Engineer: The target is an anti-sigma factor antagonist from Streptomyces: MSTNDEQGWLRVTQTCRSGVTVITVRGEIDHDTAGPLRLALSAAGDEAVPRVVVDLSGVTFMDSSGLNTFLTAYARFSEAGGWLRLAGPQGSPLRTLRLLGMATVLRCSATVDEALAE

The starting design is a 64-residue minibinder: MRMDASIEVRYRYRDDGGYYEQVFVLELEGVSLDFILRIIRAVLEQAKAEGPDEVEIIIRIRRA

Predicted structure:
Amino acid sequence: MSTNDEQGWLRVTQTCRSGVTVITVRGEIDHDTAGPLRLALSAAGDEAVPRVVVDLSGVTFMDSSGLNTFLTAYARFSEAGGWLRLAGPQGSPLRTLRLLGMATVLRCSATVDEALAE
Amino acid sequence: MRMDASIEVRYRYRDDGGYYEQVFVLELEGVSLDFILRIIRAVLEQAKAEGPDEVEIIIRIRRA
């Protein structure tokens, strides 16, 4: 099947819960696939006070380009008085966050509900 | 003041036939120096916990 390319894939959807944008990500995050995620985060940042949860529970791989995307958004949202939180990282995404110590910079929760409970 | 930064982190682990490396590049655009310092501190703290034989960190910072 020709759609079984070696290049990764990414699907990004979003909803709004109690004034918080919830961006759900499925697949692999790398330099080649991160475009839709960057677009979603850029659009969320257009709010006056962006409050965003990124649900990573469906992400099977993430490299430093994914991490850079989140760090850039975190800094911008924080400056606007908002915030960025990550929910449900596991496997590769969690190891990448921990290996570079970024789990102490980016607020990570086990679930979206926990990220929203603030 | 807004800064652009590139932080290359290289862990080296020695074994019997040479060494093994892991390399990561963090690229930050339009951020404060205080944020860059937070990132650098977190990287150094985690490198201590990871325990590689050598850590090389190259930091380039310029005014955005």
């Amino acid at each position: 099947m020709s759609t079984n390319d070696e290049q990764g894939w990414l699907r990004v959807t979003q909803t709004c819960r109690s004034g918080v944008t919830v961006i759900t990500v499925r697949g692999e995050i790398d330099h080649d696939t991160a475009g839709p995620l960057r677009l979603a985060l850029s659009a969320a940042g257009d709010e006056a006070v962006p409050r965003v949860v990124v649900d990573l529970s469906g992400v099977t791989f993430m490299d430093s380009s994914g991490l850079n995307t989140f760090l850039t958004a975190y800094a911008r949202f924080s400056e606007a008085g908002g915030w960025l939180r990550l929910a449900g990282p596991q496997g590769s995404p969690l190891r990448t966050l921990r290996l570079l110590g970024m789990a102490t910079v980016l607020r990570c929760s086990a679930t979206v509900d926990e990220a929203l409970a603030e | 003041m807004r800064m652009d930064a590139s932080i290359e982190v290289r862990y080296r682990y020695r074994d019997d036939g040479g060494y093994y490396e892991q390399v990561f590049v963090l690229e930050l655009e339009g951020v404060s120096l205080d944020f860059i310092l937070r990132i650098i501190r977190a990287v150094l703290e985690q490198a201590k916990a990871e325990g590689p034989d050598e850590v090389e960190i190259i930091i380039r910072i310029r005014r955005a």

How does it sit?

Analyst: All structures and binding effects here are computed, not measured. The binder's second strand makes backbone hydrogen bonds to the target's Ser64 and Asn68. That strand and the binder's helix cover a hydrophobic patch including Leu67, Leu71, Leu100 and Met102. Residues we number below 64 are the binder's; the rest are the target's.

Engineer: The first candidate is F24S, L26I and E50I. Phe24 rests on Leu99 and Leu100, Leu26 on Leu67 and Leu100, and Glu50 grazes Arg98 and Leu99. Does it bind more tightly than the start?

Analyst: No, predicted binding is essentially unchanged, so the start remains the running best. Ser24 loses Leu99, Ile26 trades Leu67 for Met102, and Arg38 adds packing against Tyr74. Gains and losses may cancel.

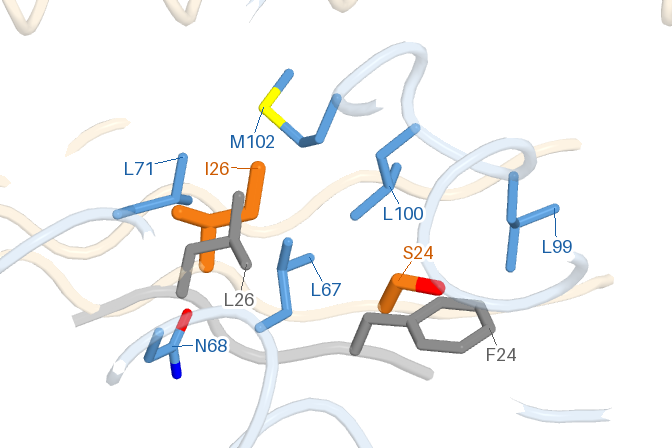
L26I and F24S near Leu67, Leu99, Leu100 and Met102, with old side chains gray, new ones orange and target residues blue. Each close-up shows one of several predicted models, with close polar atoms joined by dashes; only those that persist from model to model count as bonds in the text.

Engineer: Arg2 forms a salt bridge with Glu79, Leu28 touches Leu71, and Ile39 meets Leu71, Met102 and Val105. True or false: R2F, L28M and I39F strengthen binding.

Analyst: False; predicted binding is far weaker. No reliable pose emerges, so the lost charge pair and crowding by Phe39 are only possible explanations.

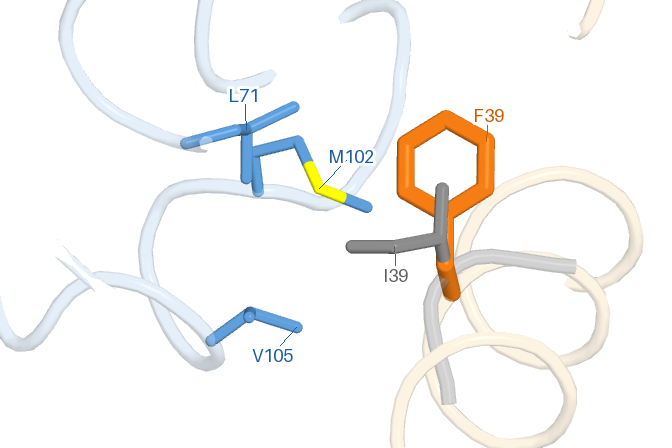
I39F beside the target's Leu71, Met102 and Val105.

Engineer: Phe24 covers Leu99 and Leu100, while Phe35 lies against Tyr74, Ala75 and Val105. Tell me plainly whether F24H with F35V helps or harms.

Analyst: It harms, in the prediction. His24 keeps both leucines and Val31 gains Ala75, but neither Val35 nor Ile39 reaches Val105. Valine may be too small to replace the ring.

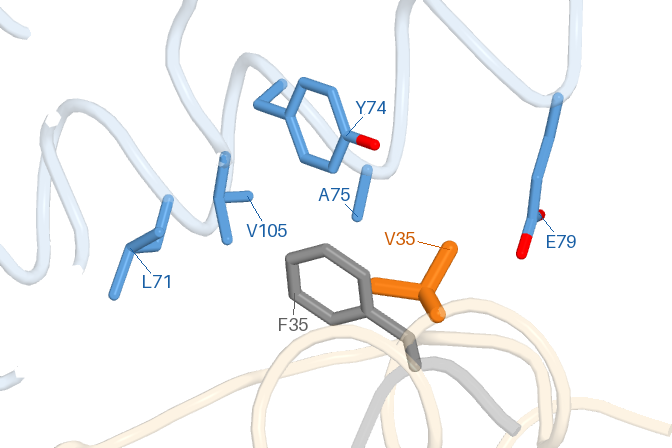
F35V with the target's Tyr74, Ala75 and Val105.

Engineer: F24I, E27K and F35N change those same phenylalanines, plus Glu27, whose backbone bonds to Asn68. How would you describe the impact?

Analyst: Strongly negative, by prediction. Ile24 and Lys27 preserve their contacts, but Asn35 only skims the target helix. Losing aromatic packing probably outweighs gains elsewhere, including a hydrogen bond from Ser32 to Glu79.

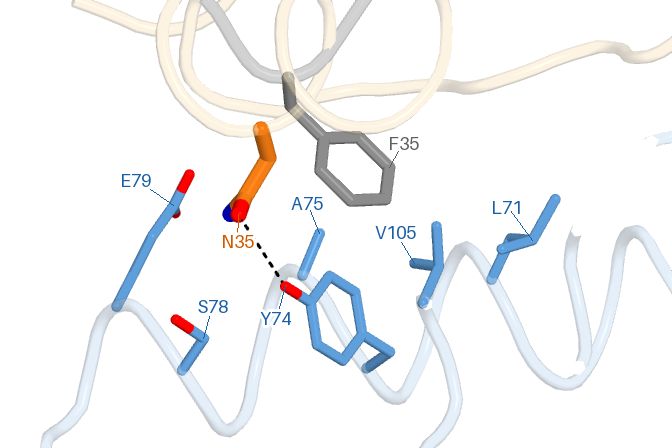
F35N facing the target's Tyr74, Ala75, Ser78 and Glu79.

Engineer: Arg2 pairs with Glu79, and Ser32 has no steady contact. Does the R2H, S32P candidate bind more tightly than the running best?

Analyst: Yes, it is predicted to, and it becomes the running best. His2 hydrogen-bonds to Glu79, both new rings pack against that residue, and Val31 reaches Ala75. Proline may also stiffen the approach to the binder's helix, though neither mutation can be credited alone.

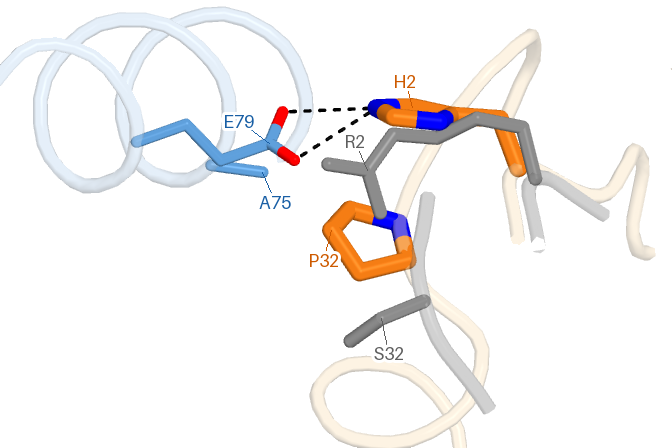
R2H and S32P near the target's Ala75 and Glu79.

Engineer: Glu27 bonds to Asn68, Phe35 now covers Leu71 too, and Ala42 only brushes the target around Met102. True or false: E27Q, F35S and A42M strengthen binding.

Analyst: False; modelled binding gets much weaker. Gln27 keeps the backbone bond and Met42 reaches Thr104 and Val105, but Ser35 holds only Ala75, and Val25 loses its bond to Ser64. The missing ring is again a likely cause.

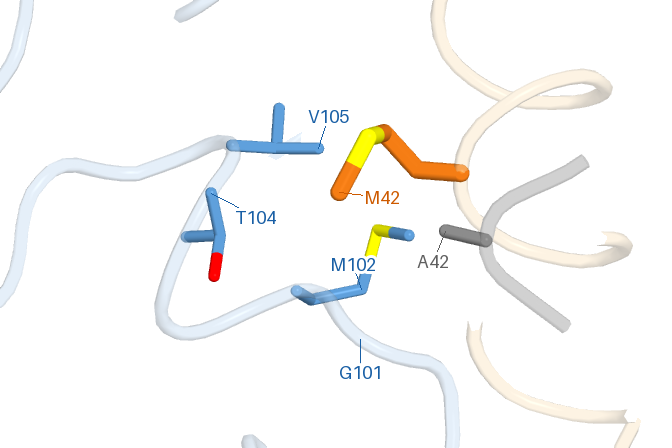
A42M beside the target's Met102, Thr104 and Val105.

Engineer: Does F24Q with E27D help or harm? Phe24 sits on Leu99 and Leu100, and Glu27 bonds to Asn68.

Analyst: Neither, really, as computed, so the running best stays. Both positions keep their contacts, though Gln46 slips off Leu99. A backbone bond needs no particular side chain, which may explain the tolerance at 27.

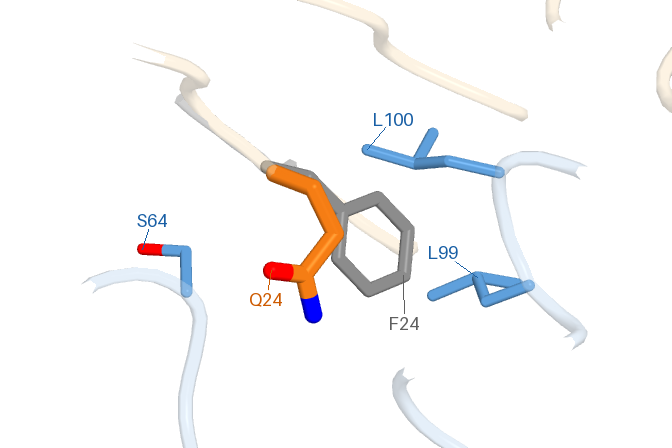
F24Q with the target's Ser64, Leu99 and Leu100.

Engineer: Leu26 contacts Leu67 and Leu100, while Glu50 hardly reaches Arg98 and Leu99. What is the impact of L26V with E50K?

Analyst: Very negative, the predictions say. Val26 and Lys50 only graze the target, and the hydrogen bonds from Tyr11 to Leu99 and Val25 to Ser64 disappear. Valine, a carbon shorter than leucine, probably leaves a gap over the hydrophobic patch.

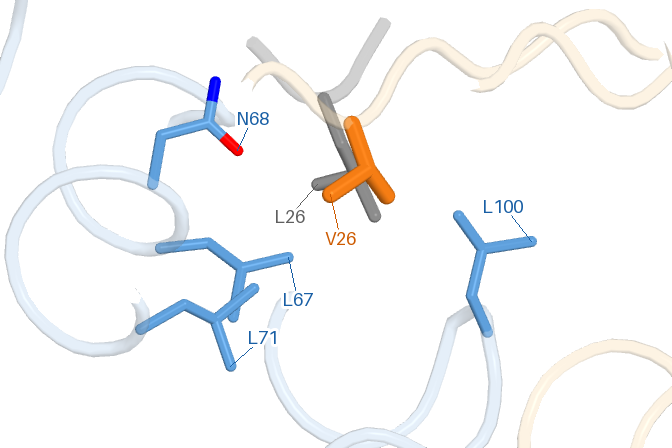
L26V among the target's Leu67, Leu71 and Leu100.

Engineer: Val9 touches Leu100, Val25 bonds to Ser64, and Ile39 meets Leu71 and Met102. Do V9A, V25I and I39M give tighter binding?

Analyst: No; expected binding is far weaker. Ala9 scarcely reaches Leu100, Ile25 lacks the backbone bond, and Met39 keeps only Met102. Hydrogen bonds to Arg98 and Leu99 go too. Despite new packing by Leu28 and Val43, several losses seem to add up.

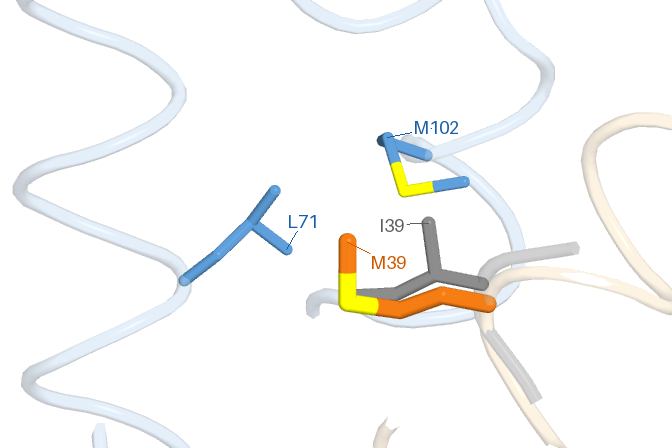
I39M beside the target's Leu71 and Met102.

Engineer: Leu26 and Phe35 cover the hydrophobic patch, and Pro32 leans on Glu79. True or false: L26K, P32S and F35Y strengthen binding.

Analyst: False; computed binding falls sharply, with no trustworthy pose to inspect. Burying lysine's charge among leucines is a plausible cost, but the other mutations may contribute.

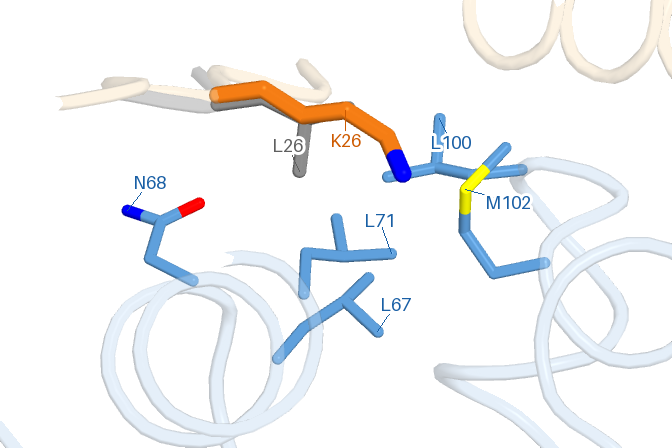
L26K laid onto the earlier design's pose, near the target's Leu67, Leu71 and Leu100.

Engineer: Next come L26I, F35S and V43F. Leu26 touches Leu67 and Leu100, Phe35 spans Leu71, Tyr74, Ala75 and Val105, and Val43 brushes Leu100 and Met102. Plainly, help or harm?

Analyst: Considerable harm is predicted. Ile26 meets Leu67 and Asn68, and Phe43 presses on Leu100 and Met102, but Ser35 retains only Ala75 and the Ser64 bond goes. Since an earlier candidate tolerates L26I, suspicion falls on the other two.

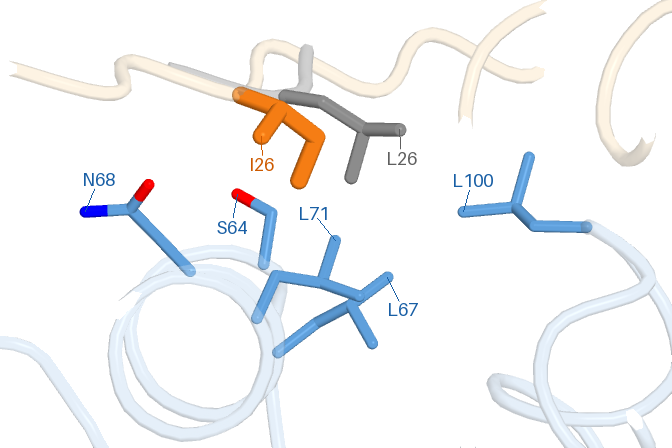
L26I with the target's Leu67, Asn68 and Leu100.

Engineer: Val9 rests on Leu100 and Leu28 on Leu71. How would you describe V9I with L28I?

Analyst: Its predicted impact is negligible, and it is not kept. Ile28 still meets Leu71, while Ile9 only grazes Leu100. Both sites seem to accept a similar hydrophobic residue.

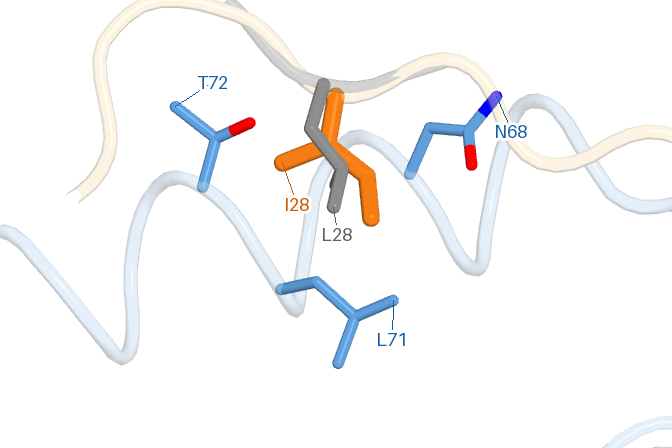
L28I near the target's Asn68, Leu71 and Thr72.

Engineer: Phe24 covers Leu99 and Leu100, Ile39 meets Leu71 and Met102, and Val43 skims Leu100 and Met102. Does the F24E, I39V, V43I candidate bind more tightly?

Analyst: Yes, modelled binding is tighter, making this the running best. Glu24 keeps both leucines, presumably through its methylene groups, Val39 keeps only Met102, and Ile43 remains marginal. Gln22 gains Leu99 and Arg38 packs against Tyr74, but hydrogen bonds to Arg98 and Leu99 vanish. These contacts do not clearly explain the gain.

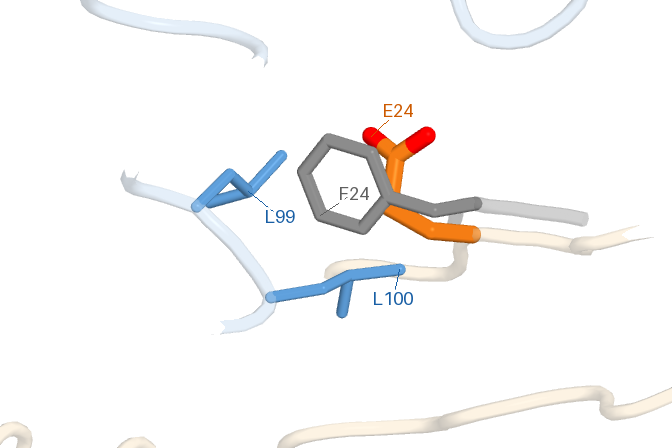
F24E beside the target's Leu99 and Leu100.

Engineer: Leu26 now nestles among Leu67, Leu71 and Leu100, and Glu29 brushes Thr72. True or false: L26Y with E29S strengthens binding.

Analyst: False; predicted binding is far weaker, and the binder's placement is uncertain. Tyrosine's bulky, polar-tipped ring may not fit where leucine does.

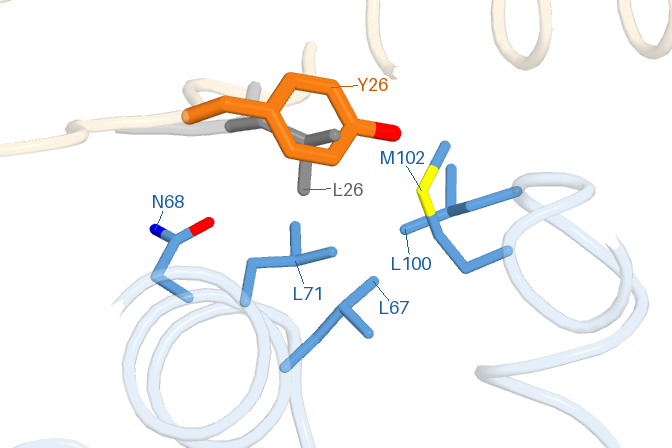
L26Y among the target's Leu67, Leu71 and Leu100.

Engineer: Glu29 lightly touches Thr72, as Ile43 does Leu100 and Met102. Tell me whether E29L with I43F helps or harms.

Analyst: It harms greatly, as modelled. Leu29 still hardly reaches Thr72. Phe43 packs against Leu100 and Met102, but Val9 loses Leu100. Both candidates with Phe43 fare badly, suggesting that its bulk disturbs neighboring packing.

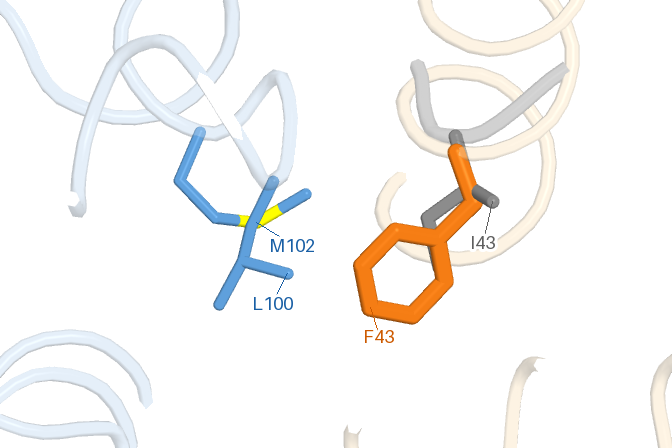
I43F facing the target's Leu100 and Met102.

Engineer: Tyr11 now only grazes Leu99 and Leu100, Asp15 has no stable contact, and Gln46 lies on Leu100 and Gly101. What impact do Y11M, D15R and Q46N have?

Analyst: A positive one, by prediction, so this becomes the running best. Asn46 keeps both loop contacts, while Met11 and Arg15 make no lasting ones. Leu26 gains Met102 and Val31 gains Thr72, as Gln22 leaves Leu99 and Pro32 leaves Glu79. The binder may settle differently, but no single mutation can be credited.

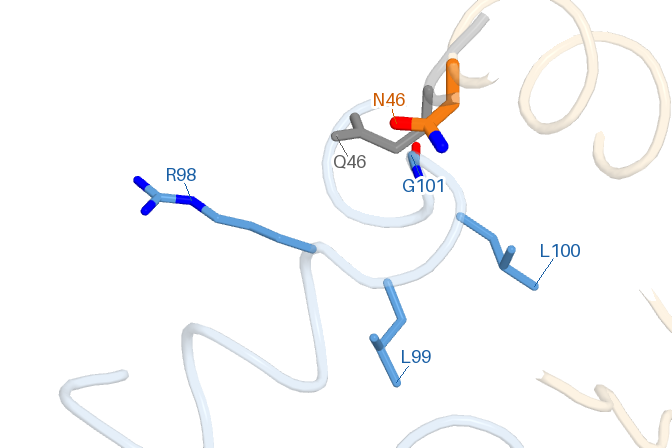
Q46N along the target's Arg98, Leu99, Leu100 and Gly101.

Engineer: Gln22 brushes Leu99, and Arg38 both hydrogen-bonds to Tyr74 and lies against it. True or false: Q22W with R38G strengthens binding.

Analyst: False; expected binding gets weaker. Trp22 reaches Leu100, but Gly38 gives up Tyr74. That loss, along with glycine's tendency to destabilize helices, probably outweighs the new contact.

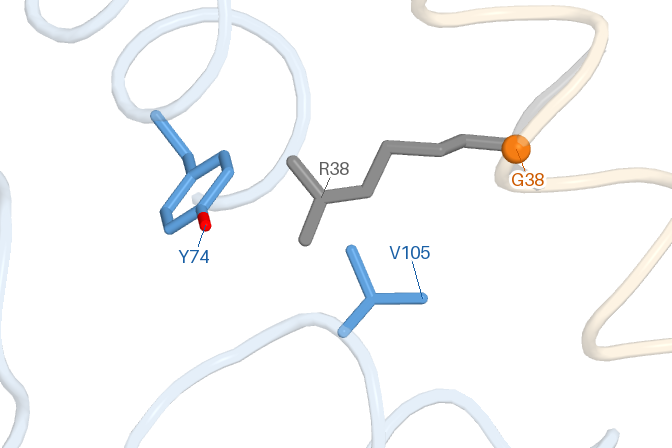
R38G near the target's Tyr74 and Val105.

Engineer: Leu26 contacts Leu67, Leu71, Leu100 and Met102, and Ile43 skims the latter two. Does L26Y with I43E help or harm?

Analyst: It severely harms predicted binding, leaving no dependable pose. Tyrosine may again crowd the site, and glutamate would put a charge beside nonpolar residues.

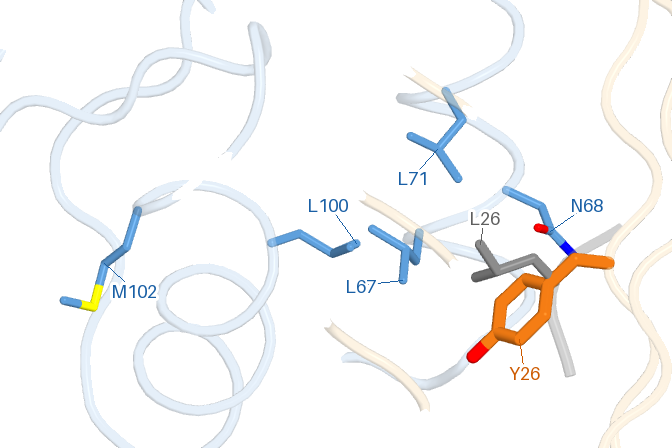
L26Y with the target's Leu67, Leu71, Leu100 and Met102.

Engineer: L26R with N46D replaces that same leucine and the asparagine resting on Leu100 and Gly101. How would you describe the impact?

Analyst: Strongly negative, as computed. Asp46 keeps its contacts, but Arg26 loses Leu71 and Met102, and Glu24 leaves Leu99. New hydrogen bonds elsewhere, to Thr72 and Val105, apparently cannot repay the cost of a charge in the hydrophobic patch.

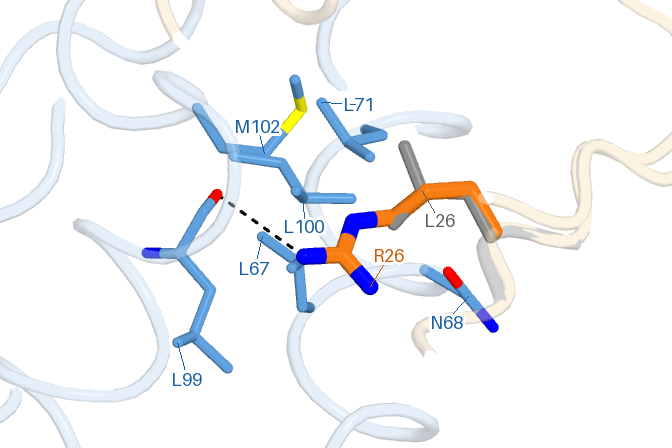
L26R among the target's Leu67, Leu71, Leu100 and Met102.

Engineer: Which design is best overall?

Analyst: The one carrying R2H, S32P, F24E, I39V, V43I, Y11M, D15R and Q46N. It has a confidently modelled interface and is predicted to bind far better than the start: MHMDASIEVRMRYRRDGGYYEQVEVLELEGVPLDFILRVIRAILENAKAEGPDEVEIIIRIRRA

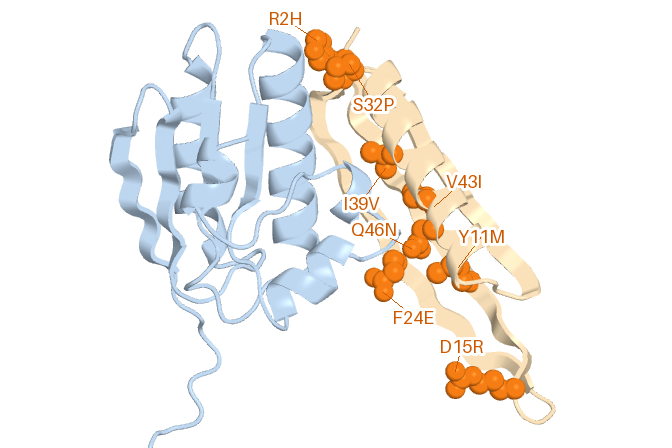
The final complex, with the target pale blue, the binder pale orange and side chains that differ from the start as orange spheres.

Engineer: So what does this target want from a binder?

Analyst: The predictions favor two hydrophobic anchors: leucine at 26, fitted among Leu67, Leu71, Leu100 and Met102, and phenylalanine at 35, across Leu71, Tyr74, Ala75 and Val105. Modest aliphatic residues at 9, 28, 31 and 39 complete the packing. Around them, the predictions favor Arg38 against Tyr74, His2 at Glu79 together with Pro32, and Asn46 on the target's loop. Position 27 bonds to Asn68 through its backbone and can vary, while 24 accepts polar side chains.

They disfavor valine, tyrosine or a positive charge at 26, small residues at 35, glycine at 38, and phenylalanine or glutamate at 43. Because the mutations come in groups, each preference is an inference, best supported at 26 and 35.